# Tuning a nanobody against a bacterial DUF2750 protein

The target was a bacterial DUF2750 domain-containing protein, possibly a single domain of it, and the binder was a 126-residue nanobody. All structures and binding effects described here were computed, not measured.

Target sequence: MHPKQIENLLKLSNEERVEYFVRYCADFEEVWGLAVDDNDWIIFEDLEGDKIFPLWPHKDLADFCAFEEHKEMGAKPRSISVYTFIKEFMDDPGLEDVYFGIFYNKDREALVLKGETLKQELEEELEEFK

Starting nanobody: QVQLVESGGGLVQAGDSLRLSCAASGRLFSAYDMGWFRQALGKEREFVAVIRSIGDSTYYTDSVKGRFTISRDNAKNTVYLQMNSLKPEDTAVYYCARDSGYNGRPVISEERYAYWGQGTQVTVSS

Predicted starting complex, target first:
């Protein structure tokens, strides 16, 4: 991804980054999280104790915007097929109490969506590309 | 262009109830934490109540626990503060606030909120 494109995307509002995330992930059919040693997804607790799975629309955005403490753990971008994400991750009982932080910027800002909301947004967008 | 418009304030007697409403504009209302803060004359603005967008969690300052209830109606883009057993100490301008998705501060911290209503006056006479 071109550095100028990254810069422009990081100026978007939280709502606009959710819109971009949904469109881009539906178009390219993958979502990006962070994983340590390709085994363990990063799921962090926010200050209120809620579990947050951070996601980005692109490898370079995940790499650039990953929190410093996660980079220090050795976390690297890892993709999931959008279809696998919807079908297997979002209905997984082990992830029932996990929420999704969509496209964190460099200031640790993102909207956090419930799984059913994120699933609905992605499914609706995927239907539009058919 | 997020707008927050509070309503429901007024002059009441101690022991009375009031219900404040905050109508929010903008997109993805259901994804935002919403809060009520208040500022009494000559004092700093203080946290009253927050309702999270996730976890269905609510938080209250100690002085209102058991008397105030925050709730939201995502279909109407509205957050409410039900205030029961009002006391003269509850007299303040009450502000509705919406977070920006910033997670560097607790939800009870004023700095977490980027958008604020104009405020509605609640006056409780003894």
């Amino acid at each position: 991804m071109h550095p100028k494109q990254i810069e422009n995307l990081l100026k978007l509002s939280n709502e606009e980054r959710v819109e971009y995330f949904v469109r881009y992930c539906a178009d390219f059919e993958e979502v990006w999280g962070l994983a340590v040693d390709d085994n363990d997804w990063i799921i962090f607790e926010d200050l209120e104790g809620d579990k947050i799975f951070p996601l980005w629309p692109h490898k370079d955005l995940a790499d650039f915007c990953a929190f410093e403490e996660h980079k220090e753990m050795g976390a690297k971008p890892r993709s999931i097929s959008v279809y696998t994400f919807i079908k297997e991750f979002m209905d997984d009982p082990g992830l029932e109490d996990v929420y999704f932080g969509i496209f964190y910027n460099k200031d640790r800002e993102a909207l956090v969506l419930k799984g059913e909301t994120l699933k609905q947004e992605l499914e609706e967008e995927l239907e539009e590309f058919k | 262009q997020v707008q927050l418009v509070e309503s429901g304030g007024g002059l009441v007697q101690a022991g009375d109830s009031l219900r404040l409403s905050c109508a929010a504009s903008g997109r993805l209302f259901s994804a935002y934490d919403m809060g009520w803060f208040r500022q009494a004359l000559g004092k700093e603005r203080e946290f009253v109540a927050v309702i999270r967008s996730i976890g269905d969690s609510t938080y209250y300052t100690d002085s209102v626990k058991g008397r105030f209830t925050i709730s939201r109606d995502n279909a109407k883009n509205t957050v409410y503060l039900q205030m029961n057993s009002l006391k003269p100490e509850d007299t303040a301008v009450y502000y509705c606030a919406r977070d920006s998705g910033y997670n560097g501060r607790p939800v009870i911290s004023e700095e977490r909120y980027a958008y604020w209503g104009q405020g509605t006056q609640v006056t409780v006479s003894s």

Residues are numbered sequentially along each chain, without an antibody numbering scheme.

The starting design engaged the target with all three CDR loops. CDR1 lay against target E15, V18, E19 and L111. CDR2 faced the acidic target residues D46, E48 and D50, along with Y99, V112 and K114. CDR3 ran past the target loop containing E109 and A110 and also reached N14, E15 and E48.

Each variant was compared with the parent, the best design up to that point. Substitutions always refer to the nanobody.

## 1. R52→N

In CDR2, R52 formed salt bridges with target D46, E48 and D50 and packed against E48. The asparagine variant ranked far worse, and the parent was kept. No reliable pose emerged, probably because a short, neutral side chain could neither span the acidic cluster nor offset its charge.

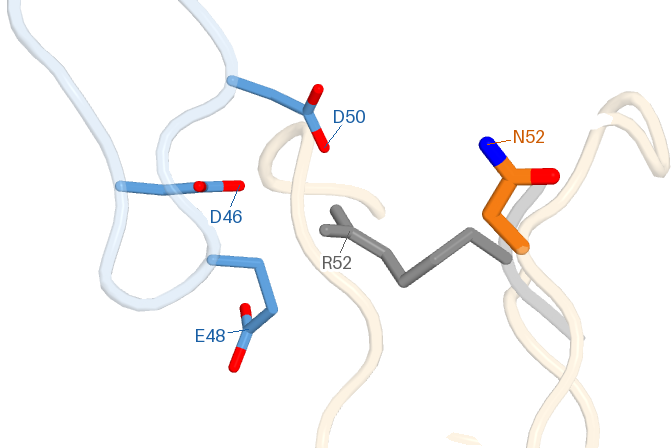
R52→N, laid onto the parent's pose beside target D46, E48 and D50, with the old side chain gray, the new one orange and target residues blue. In every panel, a dashed line is a polar contact in that particular model; the text follows the consensus of the predictions, so the two can differ.

## 2. A31→K

The small CDR1 residue A31 rested on target L111. With lysine there, predicted affinity decreased sharply, and the substitution was dropped. The complex could not be modelled with confidence; a long, charged side chain may have been hard to fit against the leucine.

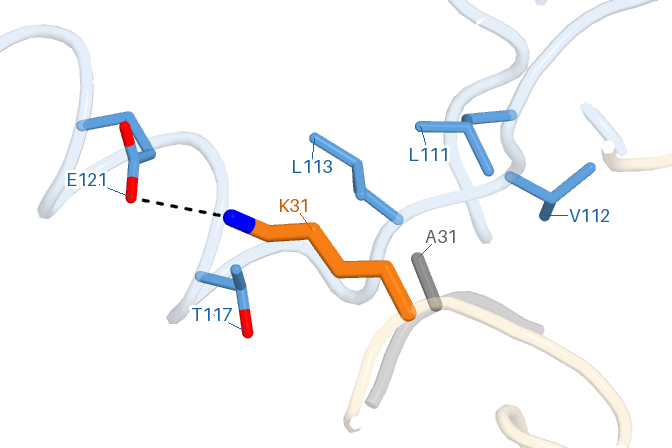
A31→K near target L111, V112, L113, T117 and E121.

## 3. N103→S

N103 in CDR3 only grazed target F44, L47, F67, Y104 and R108. The serine variant ranked about the same, so asparagine stayed. Serine hydrogen-bonded to the backbone of target R108, but that bond brought no evident advantage.

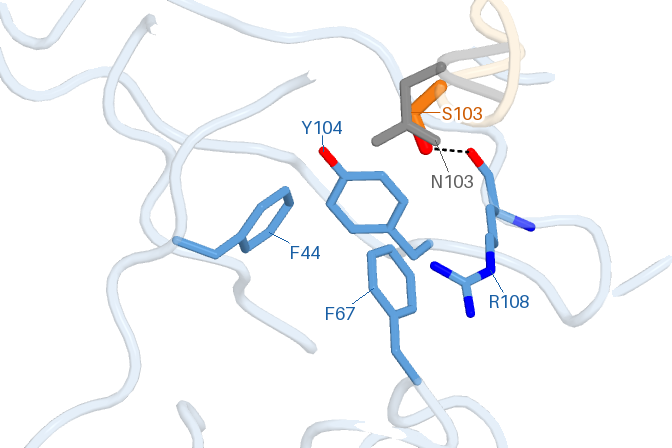
N103→S with target F44, F67, Y104 and R108.

## 4. R52→E

This substitution reversed the charge of the arginine that bridged target D46, E48 and D50. The variant was predicted to bind more weakly and was set aside. Glutamate still packed on target E48 but put negative charge close to E48 and D50, and nanobody Y59, Y102 and V107 lost contacts. Together with the asparagine result, this suggested a need for positive charge, although the contacts did not explain why glutamate fared less badly.

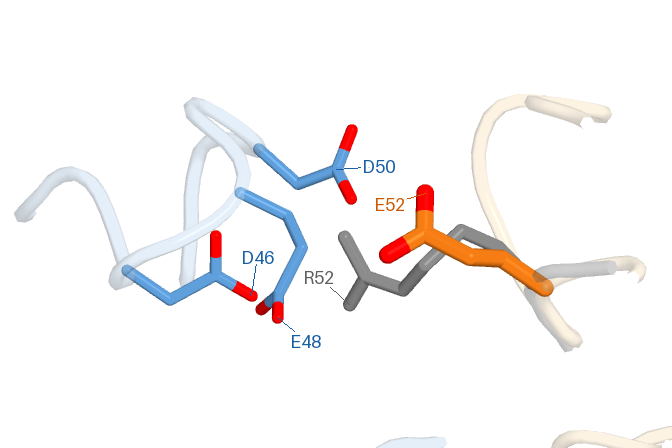
R52→E beside target D46, E48 and D50.

## 5. R105→D

R105 in CDR3 made only glancing contact with target L47. Predicted affinity increased with aspartate, and this variant became the parent. D105 itself still just brushed L47, but nanobody Y102 now packed on target D107 and R108. The benefit may therefore have been indirect, through the way CDR3 settled against that loop.

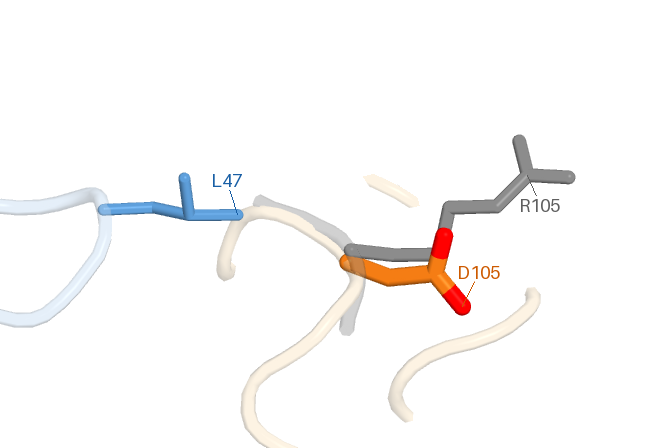
R105→D next to target L47.

## 6. Y32→F

In CDR1, Y32 hydrogen-bonded to target E15 and packed on E15 and L111. Removing its hydroxyl gave a variant that ranked worse, so tyrosine remained. Phenylalanine preserved the packing but could not make the hydrogen bond, the likely cause of the decline. Nanobody Y59 also lost its packing on target E48, and N103 lost a backbone hydrogen bond with target R108.

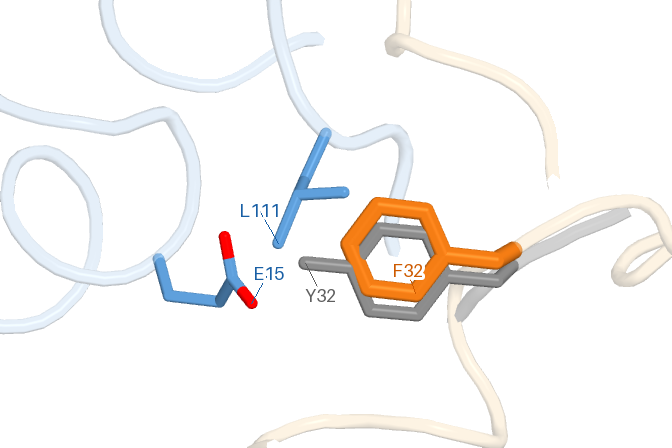
Y32→F against target E15 and L111.

## 7. G104→Y

Nanobody G104, in CDR3, lay at the edge of contact with target L47. The tyrosine variant was predicted to bind far worse and was discarded. Its pose was too uncertain to interpret, though a large ring might have crowded the site or distorted a turn that relied on glycine's flexibility.

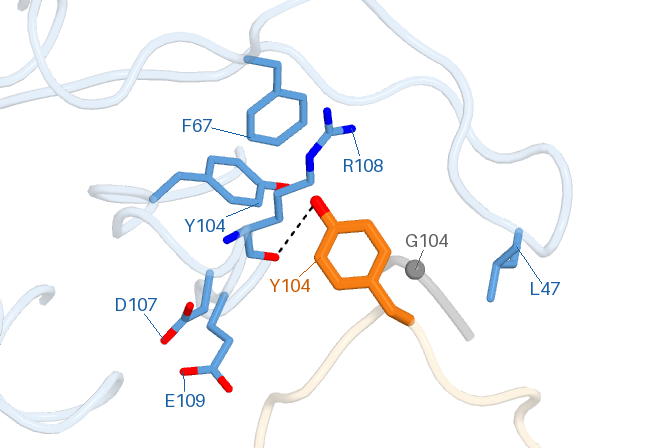
G104→Y among target L47, F67, Y104, D107, R108 and E109.

## 8. R112→Y

R112 in CDR3 formed a salt bridge with target E48. Tyrosine ranked far worse, leaving the parent unchanged. It made no stable contact, nanobody R52 lost its bridge to target D46, and CDR1 L28 traded target V18 and L111 for E121, which R27 also reached. Such distant changes suggested that the arginine had helped orient the whole nanobody.

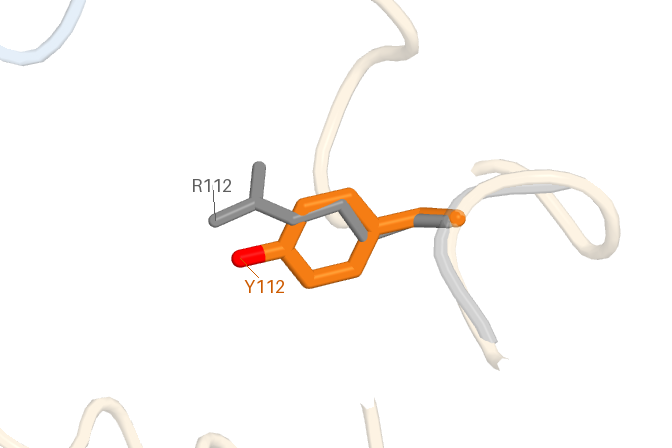
R112→Y, with the parent laid onto the variant's pose and no target residue near enough to draw.

## 9. D105→F

The parent's D105 skimmed target L47. Phenylalanine was predicted to bind more weakly, so aspartate was retained. The ring found no lasting contact. Although nanobody R27 gained a salt bridge to target E121, L28 left target V18 and L111, and G101 lost its backbone bond to target A110. A nearby leucine was apparently not enough to make this a hydrophobic site.

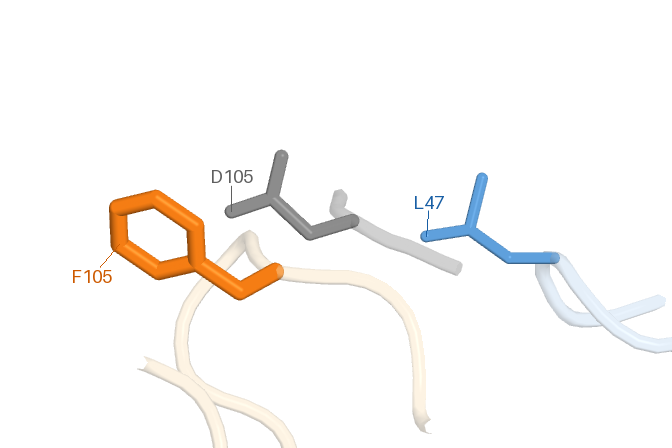
D105→F near target L47.

## 10. G104→R

Here arginine replaced the CDR3 glycine that lightly touched target L47. Predicted affinity decreased, and glycine was kept. R104 hydrogen-bonded to the backbone of target D107 but sat near the like charge of target R108, while nanobody L28, A31 and Y59 lost packing. Repulsion may have contributed, but the earlier tyrosine result pointed to bulk or backbone shape as a shared problem.

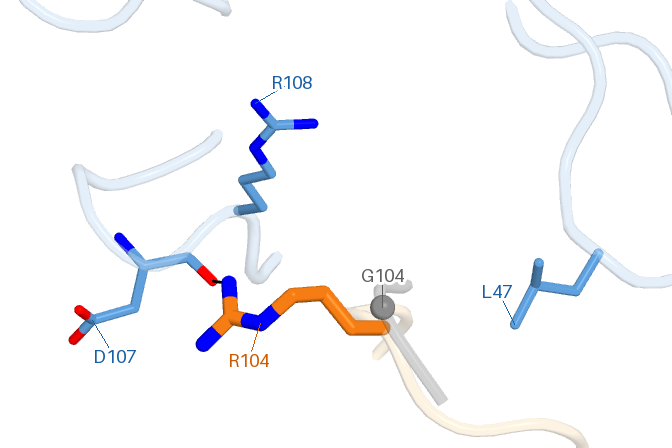
G104→R with target L47, D107 and R108.

## 11. G101→R

G101 in CDR3 made a backbone-to-backbone hydrogen bond with target A110. The arginine variant ranked far worse and went no further. It formed a salt bridge with target E109, but the backbone bond disappeared, along with the packing of nanobody Y102 on target D107 and R108 and of Y59 on target E48. Close backbone approach seemed to matter more than the added charge pair.

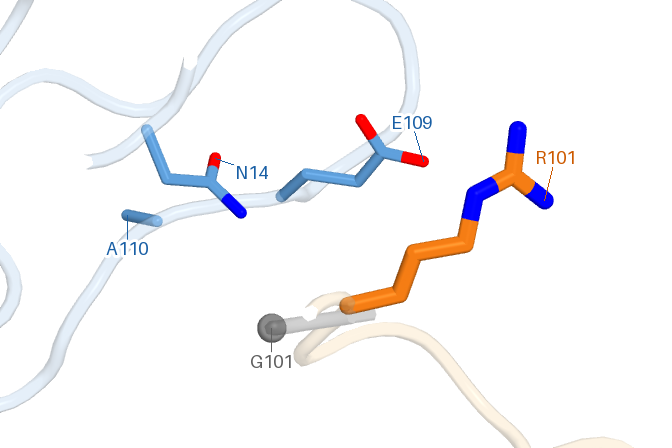
G101→R beside target N14, E109 and A110.

## 12. G26→N

At the start of CDR1, G26 was in marginal contact with target E15. Asparagine brought a large decrease in predicted affinity and was not adopted. It had no consistent partner, and although nanobody R27 reached target E121, L28 came off target L111 and Y102 off target R108. Glycine may have allowed a CDR1 shape that asparagine disturbed.

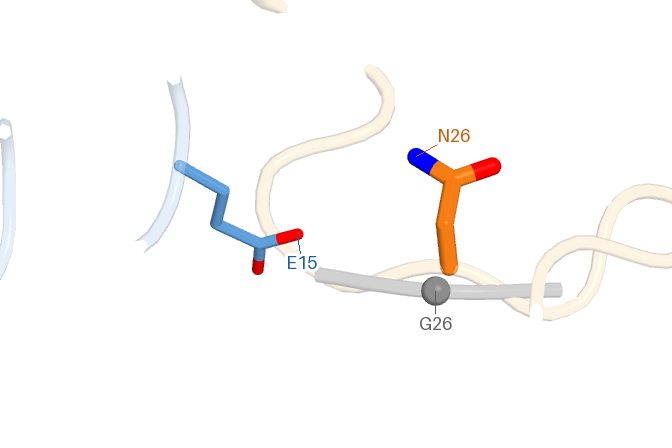
G26→N near target E15.

## 13. S100→Y

S100 in CDR3 was linked to target N14 by a backbone hydrogen bond. The tyrosine variant was predicted to bind worse, and the parent stood. Tyrosine kept that bond and packed on target E109, and nanobody R27 bridged to target E121. However, nanobody Y102 lost its packing on target D107 and R108, and N103 its backbone bond with R108, suggesting that the ring displaced the adjoining stretch of CDR3.

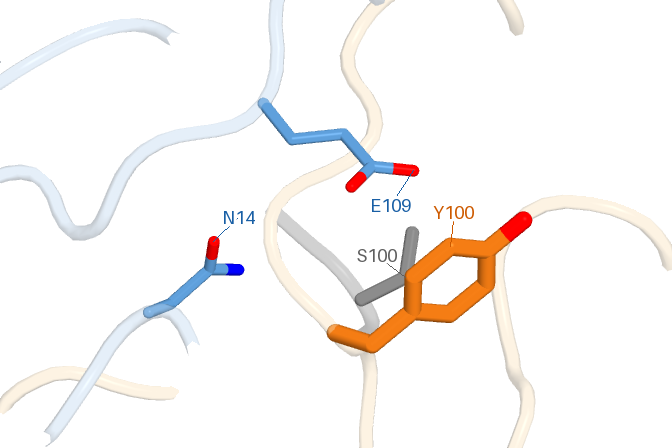
S100→Y with target N14 and E109.

## 14. S30→E

S30 in CDR1 had no persistent contact with the target. The glutamate variant ranked better and became the parent, now carrying R105→D + S30→E. E30 made no persistent contact either, so the contacts did not explain the gain.

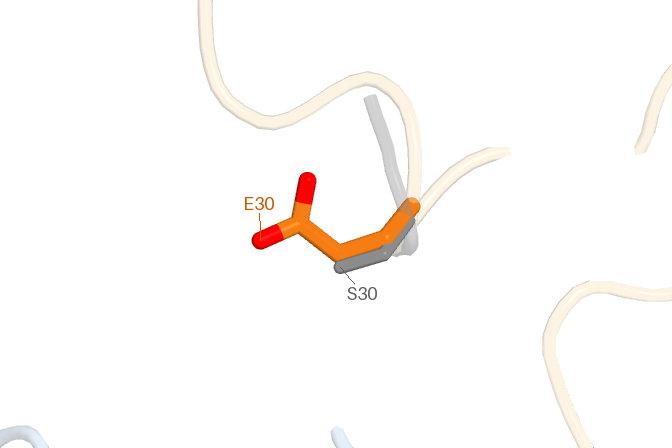
S30→E, with no target residue close enough to draw.

## 15. L28→F

L28 in CDR1 packed on target E15, V18 and L111. With phenylalanine, the nanobody was predicted to bind more tightly, and the substitution was carried forward. F28 kept those contacts and extended to target E121, which also formed a salt bridge with nanobody R27, while A31 lost its packing on target L111. The larger ring probably filled this patch more completely. The new bridge alone was an unlikely explanation, since it had also appeared in variants that ranked worse.

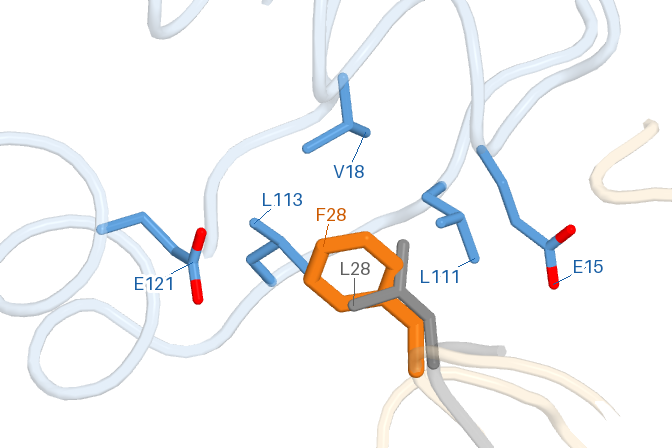
L28→F among target E15, V18, L111, L113 and E121.

## 16. Y102→T

In CDR3, Y102 lay across target D107, R108 and E109. Threonine ranked worse, so tyrosine stayed. The smaller side chain scarcely reached those residues, and nanobody N103 lost its packing on target F67 and a hydrogen bond to target R108. The broad ring likely both covered the target loop and steadied its neighbor.

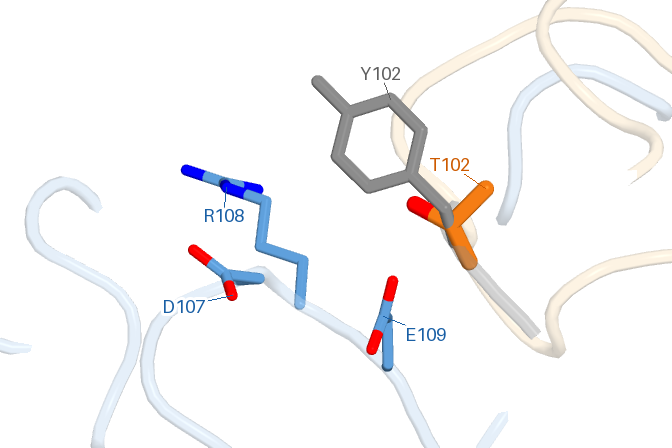
Y102→T against target D107, R108 and E109.

## 17. G55→V

G55 in CDR2 formed a backbone hydrogen bond with target Y99. Predicted affinity decreased steeply with valine, which was rejected. V55 packed on Y99 in place of that bond, and nanobody N103 lost contacts with target F67 and R108. A branched side chain probably disfavored the backbone geometry that glycine allowed.

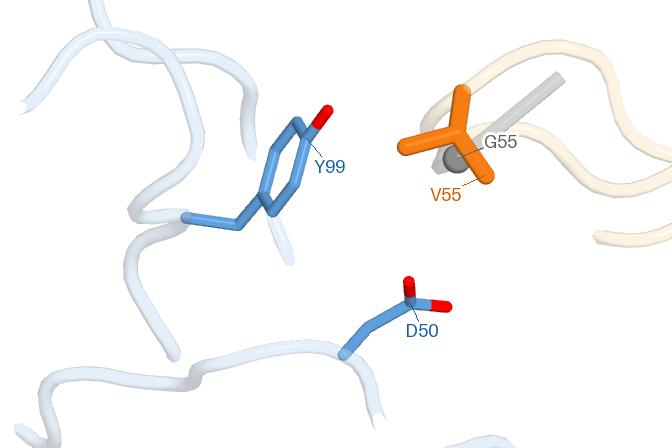
G55→V beside target D50 and Y99.

## 18. Y59→N

In this parent, Y59 of CDR2 only brushed target E48. The asparagine variant was predicted to bind far more weakly, and tyrosine was retained. N59 had no steady contact, and nanobody R52 and R112 both lost their salt bridges to target E48. Despite its slight direct contact, the tyrosine may have held this charged network in place.

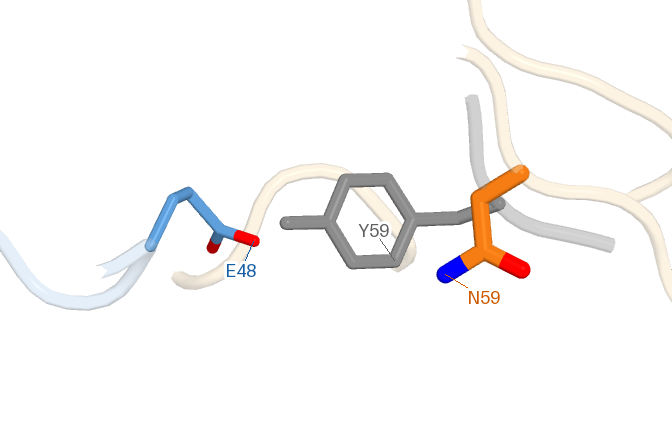
Y59→N near target E48.

## The final design

The best design combined L28→F + S30→E + R105→D. It ranked far better than the starting nanobody, and its interface was predicted with confidence.

Final nanobody: QVQLVESGGGLVQAGDSLRLSCAASGRFFEAYDMGWFRQALGKEREFVAVIRSIGDSTYYTDSVKGRFTISRDNAKNTVYLQMNSLKPEDTAVYYCARDSGYNGDPVISEERYAYWGQGTQVTVSS

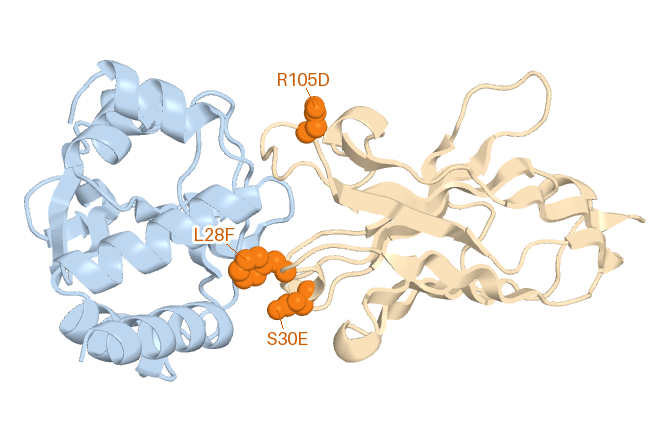
The final complex, with the target pale blue, the nanobody pale orange and side chains that differ from the start as orange spheres.

## What this target wants from a binder

The predictions favored positive charge facing target D46, E48 and D50, supplied by nanobody R52 and, at E48, by R112, with Y59 apparently supporting them. At the patch around target E15, V18 and L111, they favored aromatic packing from nanobody F28 and Y32, the latter with its hydroxyl intact, and a small residue at 31. Nanobody R27 and R98 added salt bridges to nearby target glutamates, and I54 packed on target Y99 and V112, though these were never varied.

Along target residues 107 to 110, the models preferred a close-fitting CDR3, with small residues at nanobody positions 100 and 101 and a broad ring at 102. Acidic residues were favored at nanobody positions 30 and 105, despite little or no direct contact.

The predictions argued against replacing the nanobody's glycines at 26, 55, 101 and 104, removing the arginines facing the acidic cluster, or adding bulk that won a new contact at the expense of established packing and backbone hydrogen bonds.